# Mutating a nanobody against an Arcanobacterium DUF2314 protein

The starting design is a nanobody modelled across a helix and a loop of its target, a DUF2314 domain-containing protein from Arcanobacterium.

Target: MTSIETTHEWELWDAEELAVQLGGFTIPTPEERAAVQPGDIVKLVFGLTEPEGEIAAERMWVIVDGMDAAGYIGTLDSDPEYITSIEAGDEVRFDASHIIEVFDEAAYEAGSGGCGGNCNCSCGK

Starting nanobody: QLQLQESGPGLVKPSETLSLTCTVSGGSLSNKYYAWGWIRQPPGKGLEWIGHIYYTGSTYYNPSLENRVTISVDTSKNQFSLKLSSVTAADTAVYYCARGIALILGPGDFEYRGQGTLVTVSS

Computed backbone of the complex, before any changes:
Amino acid sequence: MTSIETTHEWELWDAEELAVQLGGFTIPTPEERAAVQPGDIVKLVFGLTEPEGEIAAERMWVIVDGMDAAGYIGTLDSDPEYITSIEAGDEVRFDASHIIEVFDEAAYEAGSGGCGGNCNCSCGK
Amino acid sequence: QLQLQESGPGLVKPSETLSLTCTVSGGSLSNKYYAWGWIRQPPGKGLEWIGHIYYTGSTYYNPSLENRVTISVDTSKNQFSLKLSSVTAADTAVYYCARGIALILGPGDFEYRGQGTLVTVSS
């Protein structure tokens, strides 16, 4: 029975490598990524090890549950579209080097607060 | 600095196979963050994406051409190639090899291109 090599469908991509290689790909600062705490929601890139179609990777949200000496422990927040070996609710281990985005509740609320003139105020505010 | 150079015959007879090679310098075809593709522009028309290949050798082709297209990679030579079989005059175009971002791919996402090579299909 192989121990660590049994899940080779996907791997997490390094955010800084993505930013270097892709020029226009903006990621949180090292300080912002290092400041991630349990309860935060982060976006990771789940790269297919054998891409076969239009998409080479899936960008998915992960809820940070905690951390230990090896890094972060989180819960996958959505079902993948293409990856089959992991599903929503599964544990994902990662570290700050994998984080391409930190969910910004204030920015999300500002977008939802776009009700200022366009949104039906019955949606709560 | 990344450079892409197309090479191959500029004249191909109808029903034969168009064959082009792209030589990549200043970058690596083994890089998982990119896809390597072929685009063409028929005279007086817009750009048409032909297909692309990943570092693994896996390919994805334009459905309208997929029955006639083969893209392959030779990582030892840092080259990738296009073969388009059974050509007609409609396949006359400037052909470009290109690099796209593997994370975000779609038609027109291959922004870094070679200078292009005209291939004419004629008797």

Numbering runs sequentially along each chain. The nanobody's first binding loop, CDR1, meets the target helix carrying Glu17, Leu18, Gln21 and Leu22. CDR2 lies along the target loop from Pro51 to Ala56, while CDR3 reaches target Trp13, Phe25 and Arg59. All structures and binding effects here are predictions, so experiments might show something different.

## Step 1: Valine in place of Tyr60

Binder Tyr60, resting against target Gly53 and Glu54, becomes valine. Predicted affinity decreases sharply, and no reliable pose emerges. Valine may be too short to cover this loop.

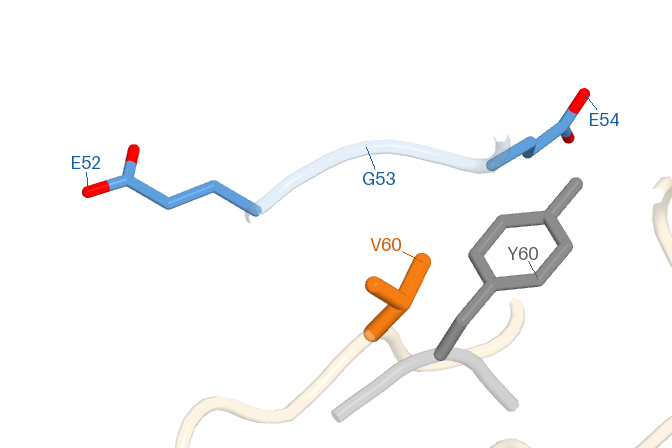
Valine in place of Tyr60 near target Glu52, Gly53 and Glu54, with the old side chain gray, the new orange and target residues blue. Only one of the repeated predictions is pictured each time, with dashes for its possible hydrogen bonds; the discussion ignores those that don't recur across predictions.

## Step 2: Isoleucine in place of Tyr54, phenylalanine in place of Tyr60

Binder Tyr54 touches target Pro51 and Ala56 and hydrogen-bonds to the backbone of Gly53 and Glu54, the pair that binder Tyr60 covers. Replacing both tyrosines greatly decreases predicted affinity and leaves the pose uncertain. Losing Tyr54's hydrogen bonds is one plausible cause.

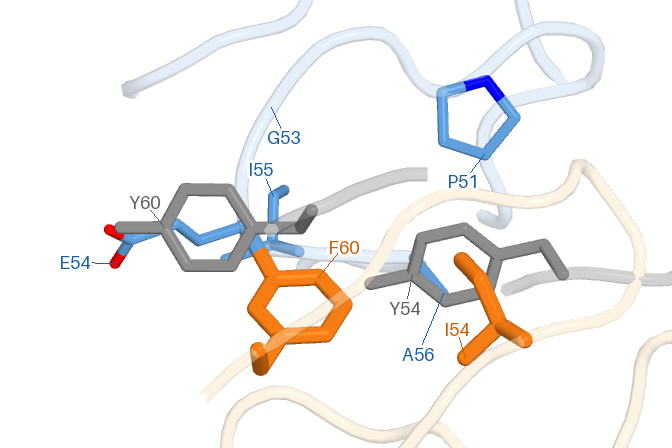
Isoleucine and phenylalanine in place of Tyr54 and Tyr60, near target Pro51, Gly53 and Glu54.

## Step 3: Glycine in place of Ser58

Binder Ser58 hydrogen-bonds to the backbone of target Pro51. With glycine, predicted affinity increases, and this becomes the current lead. Gly58 only grazes target Pro51 and Glu52, but binder His52 now meets target Glu54, and binder Leu103 reaches target Ala57. Removing the side chain may let neighbouring surfaces settle together.

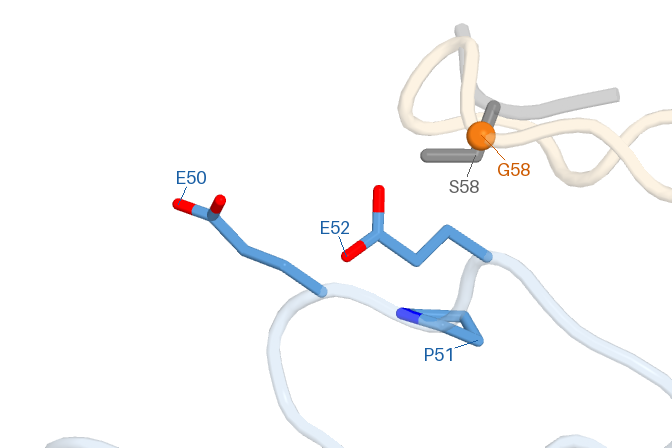
Glycine in place of Ser58, beside target Glu50, Pro51 and Glu52.

## Step 4: Serine in place of both Asn31 and Gly58

Binder Asn31 hydrogen-bonds to target Gln21, while Gly58 skims the target loop. The two serines decrease predicted affinity. Ser31 loses the Gln21 bond, and Ser58 regains its bond to target Pro51. Undoing the previous gain probably contributes, so Asn31's share is unclear.

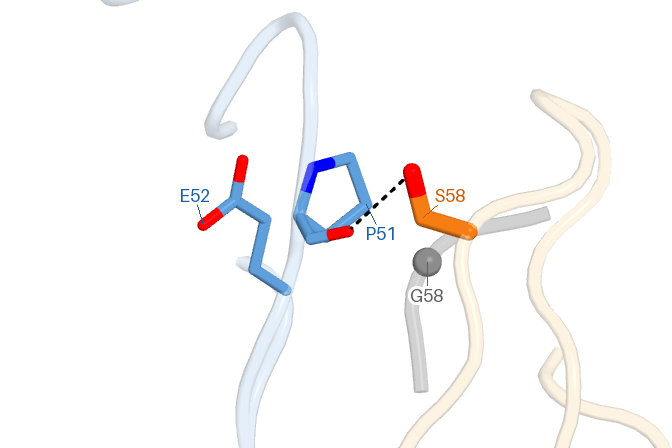
Serine in place of Gly58, beside target Pro51 and Glu52.

## Step 5: Tryptophan in place of Tyr60, phenylalanine in place of Leu103

Binder Tyr60 covers target Gly53 and Glu54, and binder Leu103 contacts target Phe25, Ala57 and Arg59. Predicted affinity is essentially unchanged, so the current lead stays. Trp60 keeps the same partners, while Phe103 adds target Trp13, Leu18 and Leu22. Both sites seem to tolerate larger side chains, though extra contact brings no evident gain.

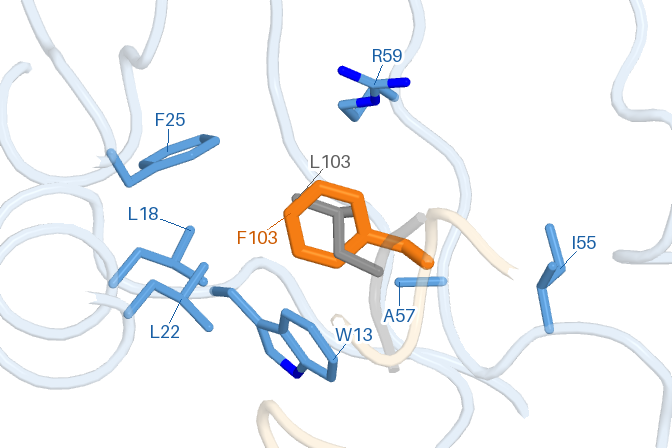
Phenylalanine in place of Leu103, among target Trp13, Leu18, Leu22 and Phe25.

## Step 6: Phenylalanine in place of Tyr54, methionine in place of Gly58

In the current lead, Tyr54 hydrogen-bonds to the target backbone from Gly53 to Ile55, and Gly58 brushes target Pro51 and Glu52. A large decrease in predicted affinity follows, without a dependable pose. Phenylalanine lacks tyrosine's bonding hydroxyl and methionine may crowd the loop; either could be responsible.

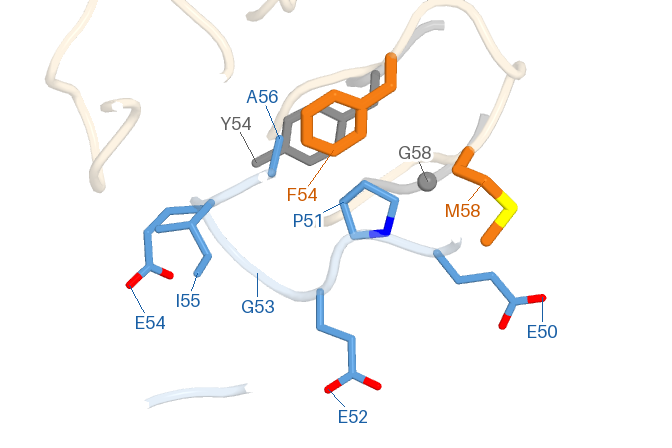
Phenylalanine and methionine in place of Tyr54 and Gly58, along target Glu50 to Ala56.

## Step 7: Phenylalanine in place of Tyr34, glycine in place of Leu105

Binder Tyr34 leans on target Leu22 and hydrogen-bonds to Gln21's backbone; binder Leu105 scarcely reaches target Glu54 and Ile55. Predicted affinity increases, and both mutations join the current lead. Phe34 retains the Leu22 contact, Gly105 stays peripheral, and binder Gly106 gains a backbone hydrogen bond to target Glu54. Glycine's flexibility may help, although neither mutation is tested alone.

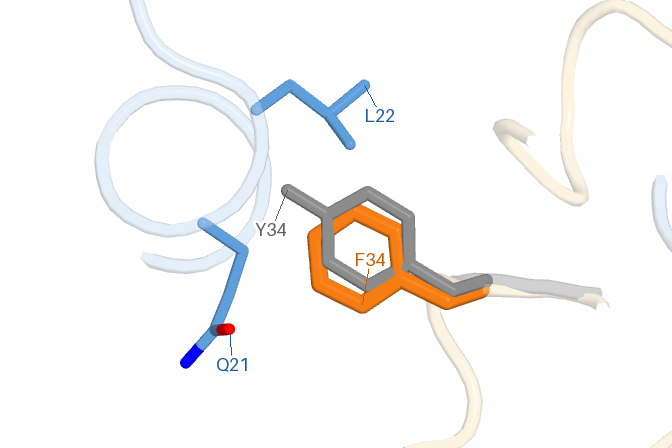
Phenylalanine in place of Tyr34, beside target Gln21 and Leu22.

## Step 8: Glutamine in place of His52, valine in place of Tyr60

Binder His52 hydrogen-bonds to target Gly53's backbone and, like binder Tyr60, lies against target Glu54. Here predicted affinity decreases steeply. The nanobody shifts: Gln52 hardly meets Glu54, Val60 contacts only Gly53, and the Gly106 bond disappears. As in step 1, valine seems a poor substitute for a ring.

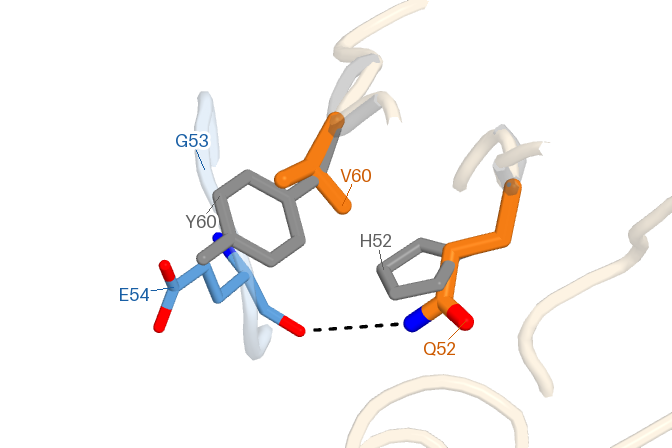
Glutamine and valine in place of His52 and Tyr60 near target Gly53 and Glu54, with the old binder overlaid on the new pose.

## Step 9: Histidine in place of Gly58, methionine in place of Ile104

Both binder residues make only glancing contacts, Gly58 with target Pro51 and Glu52, and Ile104 with target Ile55 and Arg59. The mutations decrease predicted affinity, even though His58 rests against target Glu50 and Glu52, and Met104 against target Arg59. These contacts do not explain the loss, though it fits a preference for glycine at 58.

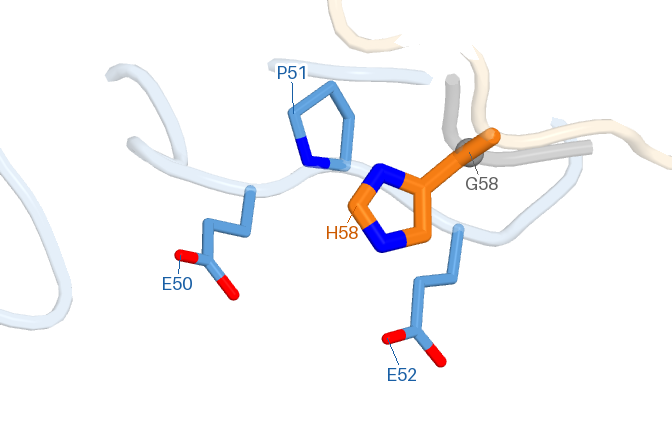
Histidine in place of Gly58, beside target Glu50, Pro51 and Glu52.

## Step 10: Methionine in place of Ala102, arginine in place of Gly105

Binder Ala102 shares a backbone hydrogen bond with target Ala56, and binder Gly105 grazes target Glu54 and Ile55. Predicted affinity decreases greatly. Met102 reaches target Trp13, Leu18, Ala57 and Arg59, and Arg105 forms a salt bridge with target Glu81. However, binder Lys32, Leu103 and Gly106 each lose an interaction, suggesting that the added bulk disturbs the existing fit.

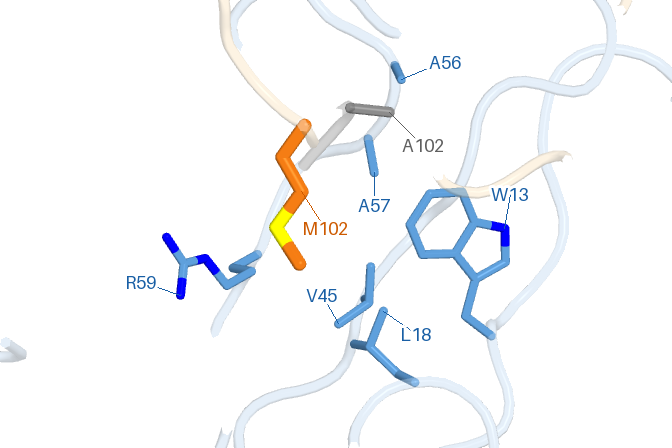
Methionine in place of Ala102, among target Trp13, Leu18, Ala57 and Arg59.

## Step 11: Valine in place of Phe34, aspartate in place of Leu103

Binder Phe34 touches target Leu22, while binder Leu103 nestles among target Leu18, Phe25, Ala57 and Arg59. The result is a decrease in predicted affinity. Val34 scarcely reaches Leu22, and Asp103 forms a salt bridge with Arg59 but loses Leu18 and Phe25. The charge pair probably cannot repay the lost hydrophobic packing.

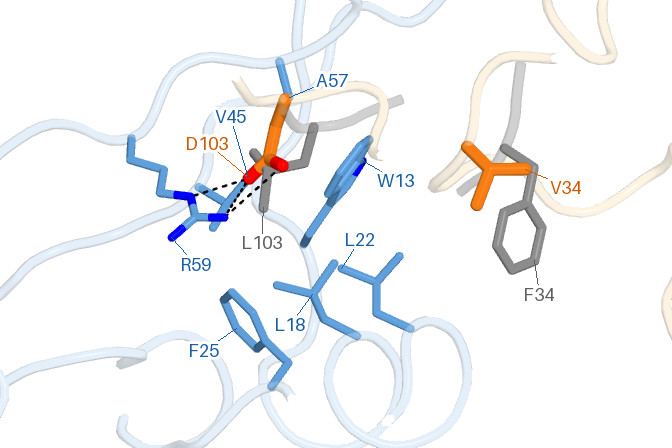
Valine and aspartate in place of Phe34 and Leu103, near target Leu18, Leu22, Phe25 and Arg59.

## Step 12: Isoleucine in place of Leu29, lysine in place of Gly108

Neither Leu29 nor Gly108 of the binder touches the target consistently. Predicted affinity increases, and the current lead takes both mutations. Ile29 still makes no lasting contact, while Lys108 forms a salt bridge with target Glu54, which loses its bond to binder Gly106. Binder Phe34 also gains target Gln21. The salt bridge is the likeliest cause, but Ile29 could act indirectly.

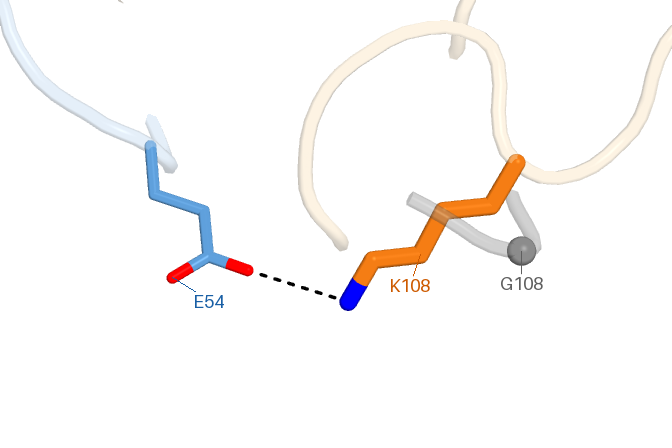
Lysine in place of Gly108, beside target Glu54.

## Step 13: Tyrosine in place of Phe34, serine in place of Tyr54

Binder Phe34 lies against target Gln21 and Leu22, and binder Tyr54 hydrogen-bonds to the target loop's backbone. Predicted affinity decreases sharply, with no trustworthy pose. Since the starting design accommodates Tyr34, suspicion falls on Ser54, whose hydroxyl lacks tyrosine's reach.

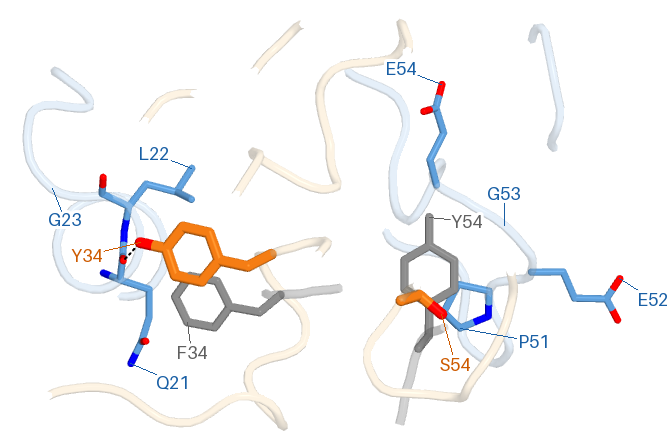
Tyrosine and serine in place of Phe34 and Tyr54, near target Gln21, Leu22, Pro51 and Glu54.

## Step 14: Leucine in place of Tyr33, asparagine in place of Tyr60

Binder Tyr33 spans target Trp13, Glu17, Leu18 and Gln21, hydrogen-bonding to Glu17; binder Tyr60 covers target Gly53 and Glu54. This pair greatly decreases predicted affinity and leaves the placement unresolved. Removing a ring from each side of the interface probably costs too much packing.

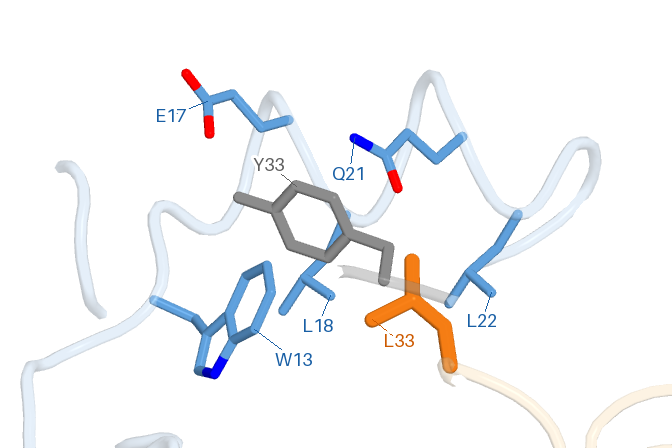
Leucine in place of Tyr33, among target Trp13, Glu17, Leu18 and Gln21.

## Step 15: Threonine in place of Asn31, serine in place of Gly58

Binder Asn31 hydrogen-bonds to target Gln21, and Gly58 lightly touches the target loop. Predicted affinity decreases by a wide margin. Ser58 again bonds to target Pro51, but Thr31 only brushes Gln21, which also loses contact with binder Phe34. A looser hold on the helix may compound the cost of restoring serine.

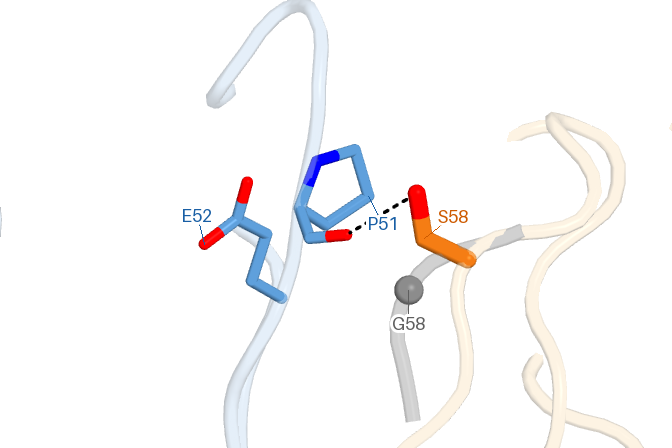
Serine in place of Gly58, next to target Pro51 and Glu52.

## What this target wants from a binder

The best design comes from step 12, with predicted affinity far above the start and a confidently modelled interface. It carries Ile29, Phe34, Gly58, Gly105 and Lys108.

Final nanobody: QLQLQESGPGLVKPSETLSLTCTVSGGSISNKYFAWGWIRQPPGKGLEWIGHIYYTGGTYYNPSLENRVTISVDTSKNQFSLKLSSVTAADTAVYYCARGIALIGGPKDFEYRGQGTLVTVSS

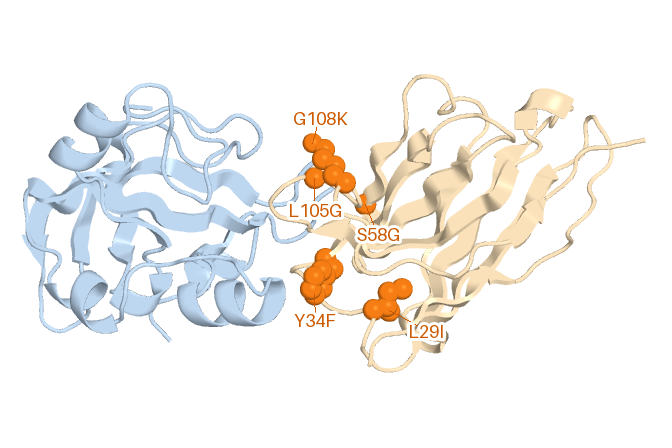
The final complex, with the target pale blue, the binder pale orange and side chains that differ from the start as orange spheres.

Around the target helix, the predictions favor aromatic rings at binder positions 33 and 34, with Asn31 bonding to target Gln21 and Lys32 pairing with target Glu11. Binder position 103 suits a hydrophobic side chain, leucine or apparently phenylalanine, against target Leu18 and Phe25.

Along the target loop, they favor binder Tyr54 and His52 for hydrogen bonds to the backbone, a large ring at 60, glycine at 58 and probably lysine at 108 opposite target Glu54. Only positions 58 and 60 are mutated alone, so the other preferences are less certain.

The predictions argue against shrinking the tyrosines at binder positions 33, 54 and 60, adding a side chain at 58, enlarging 102 and 105 together, or trading hydrophobic packing at 103 for a negative charge.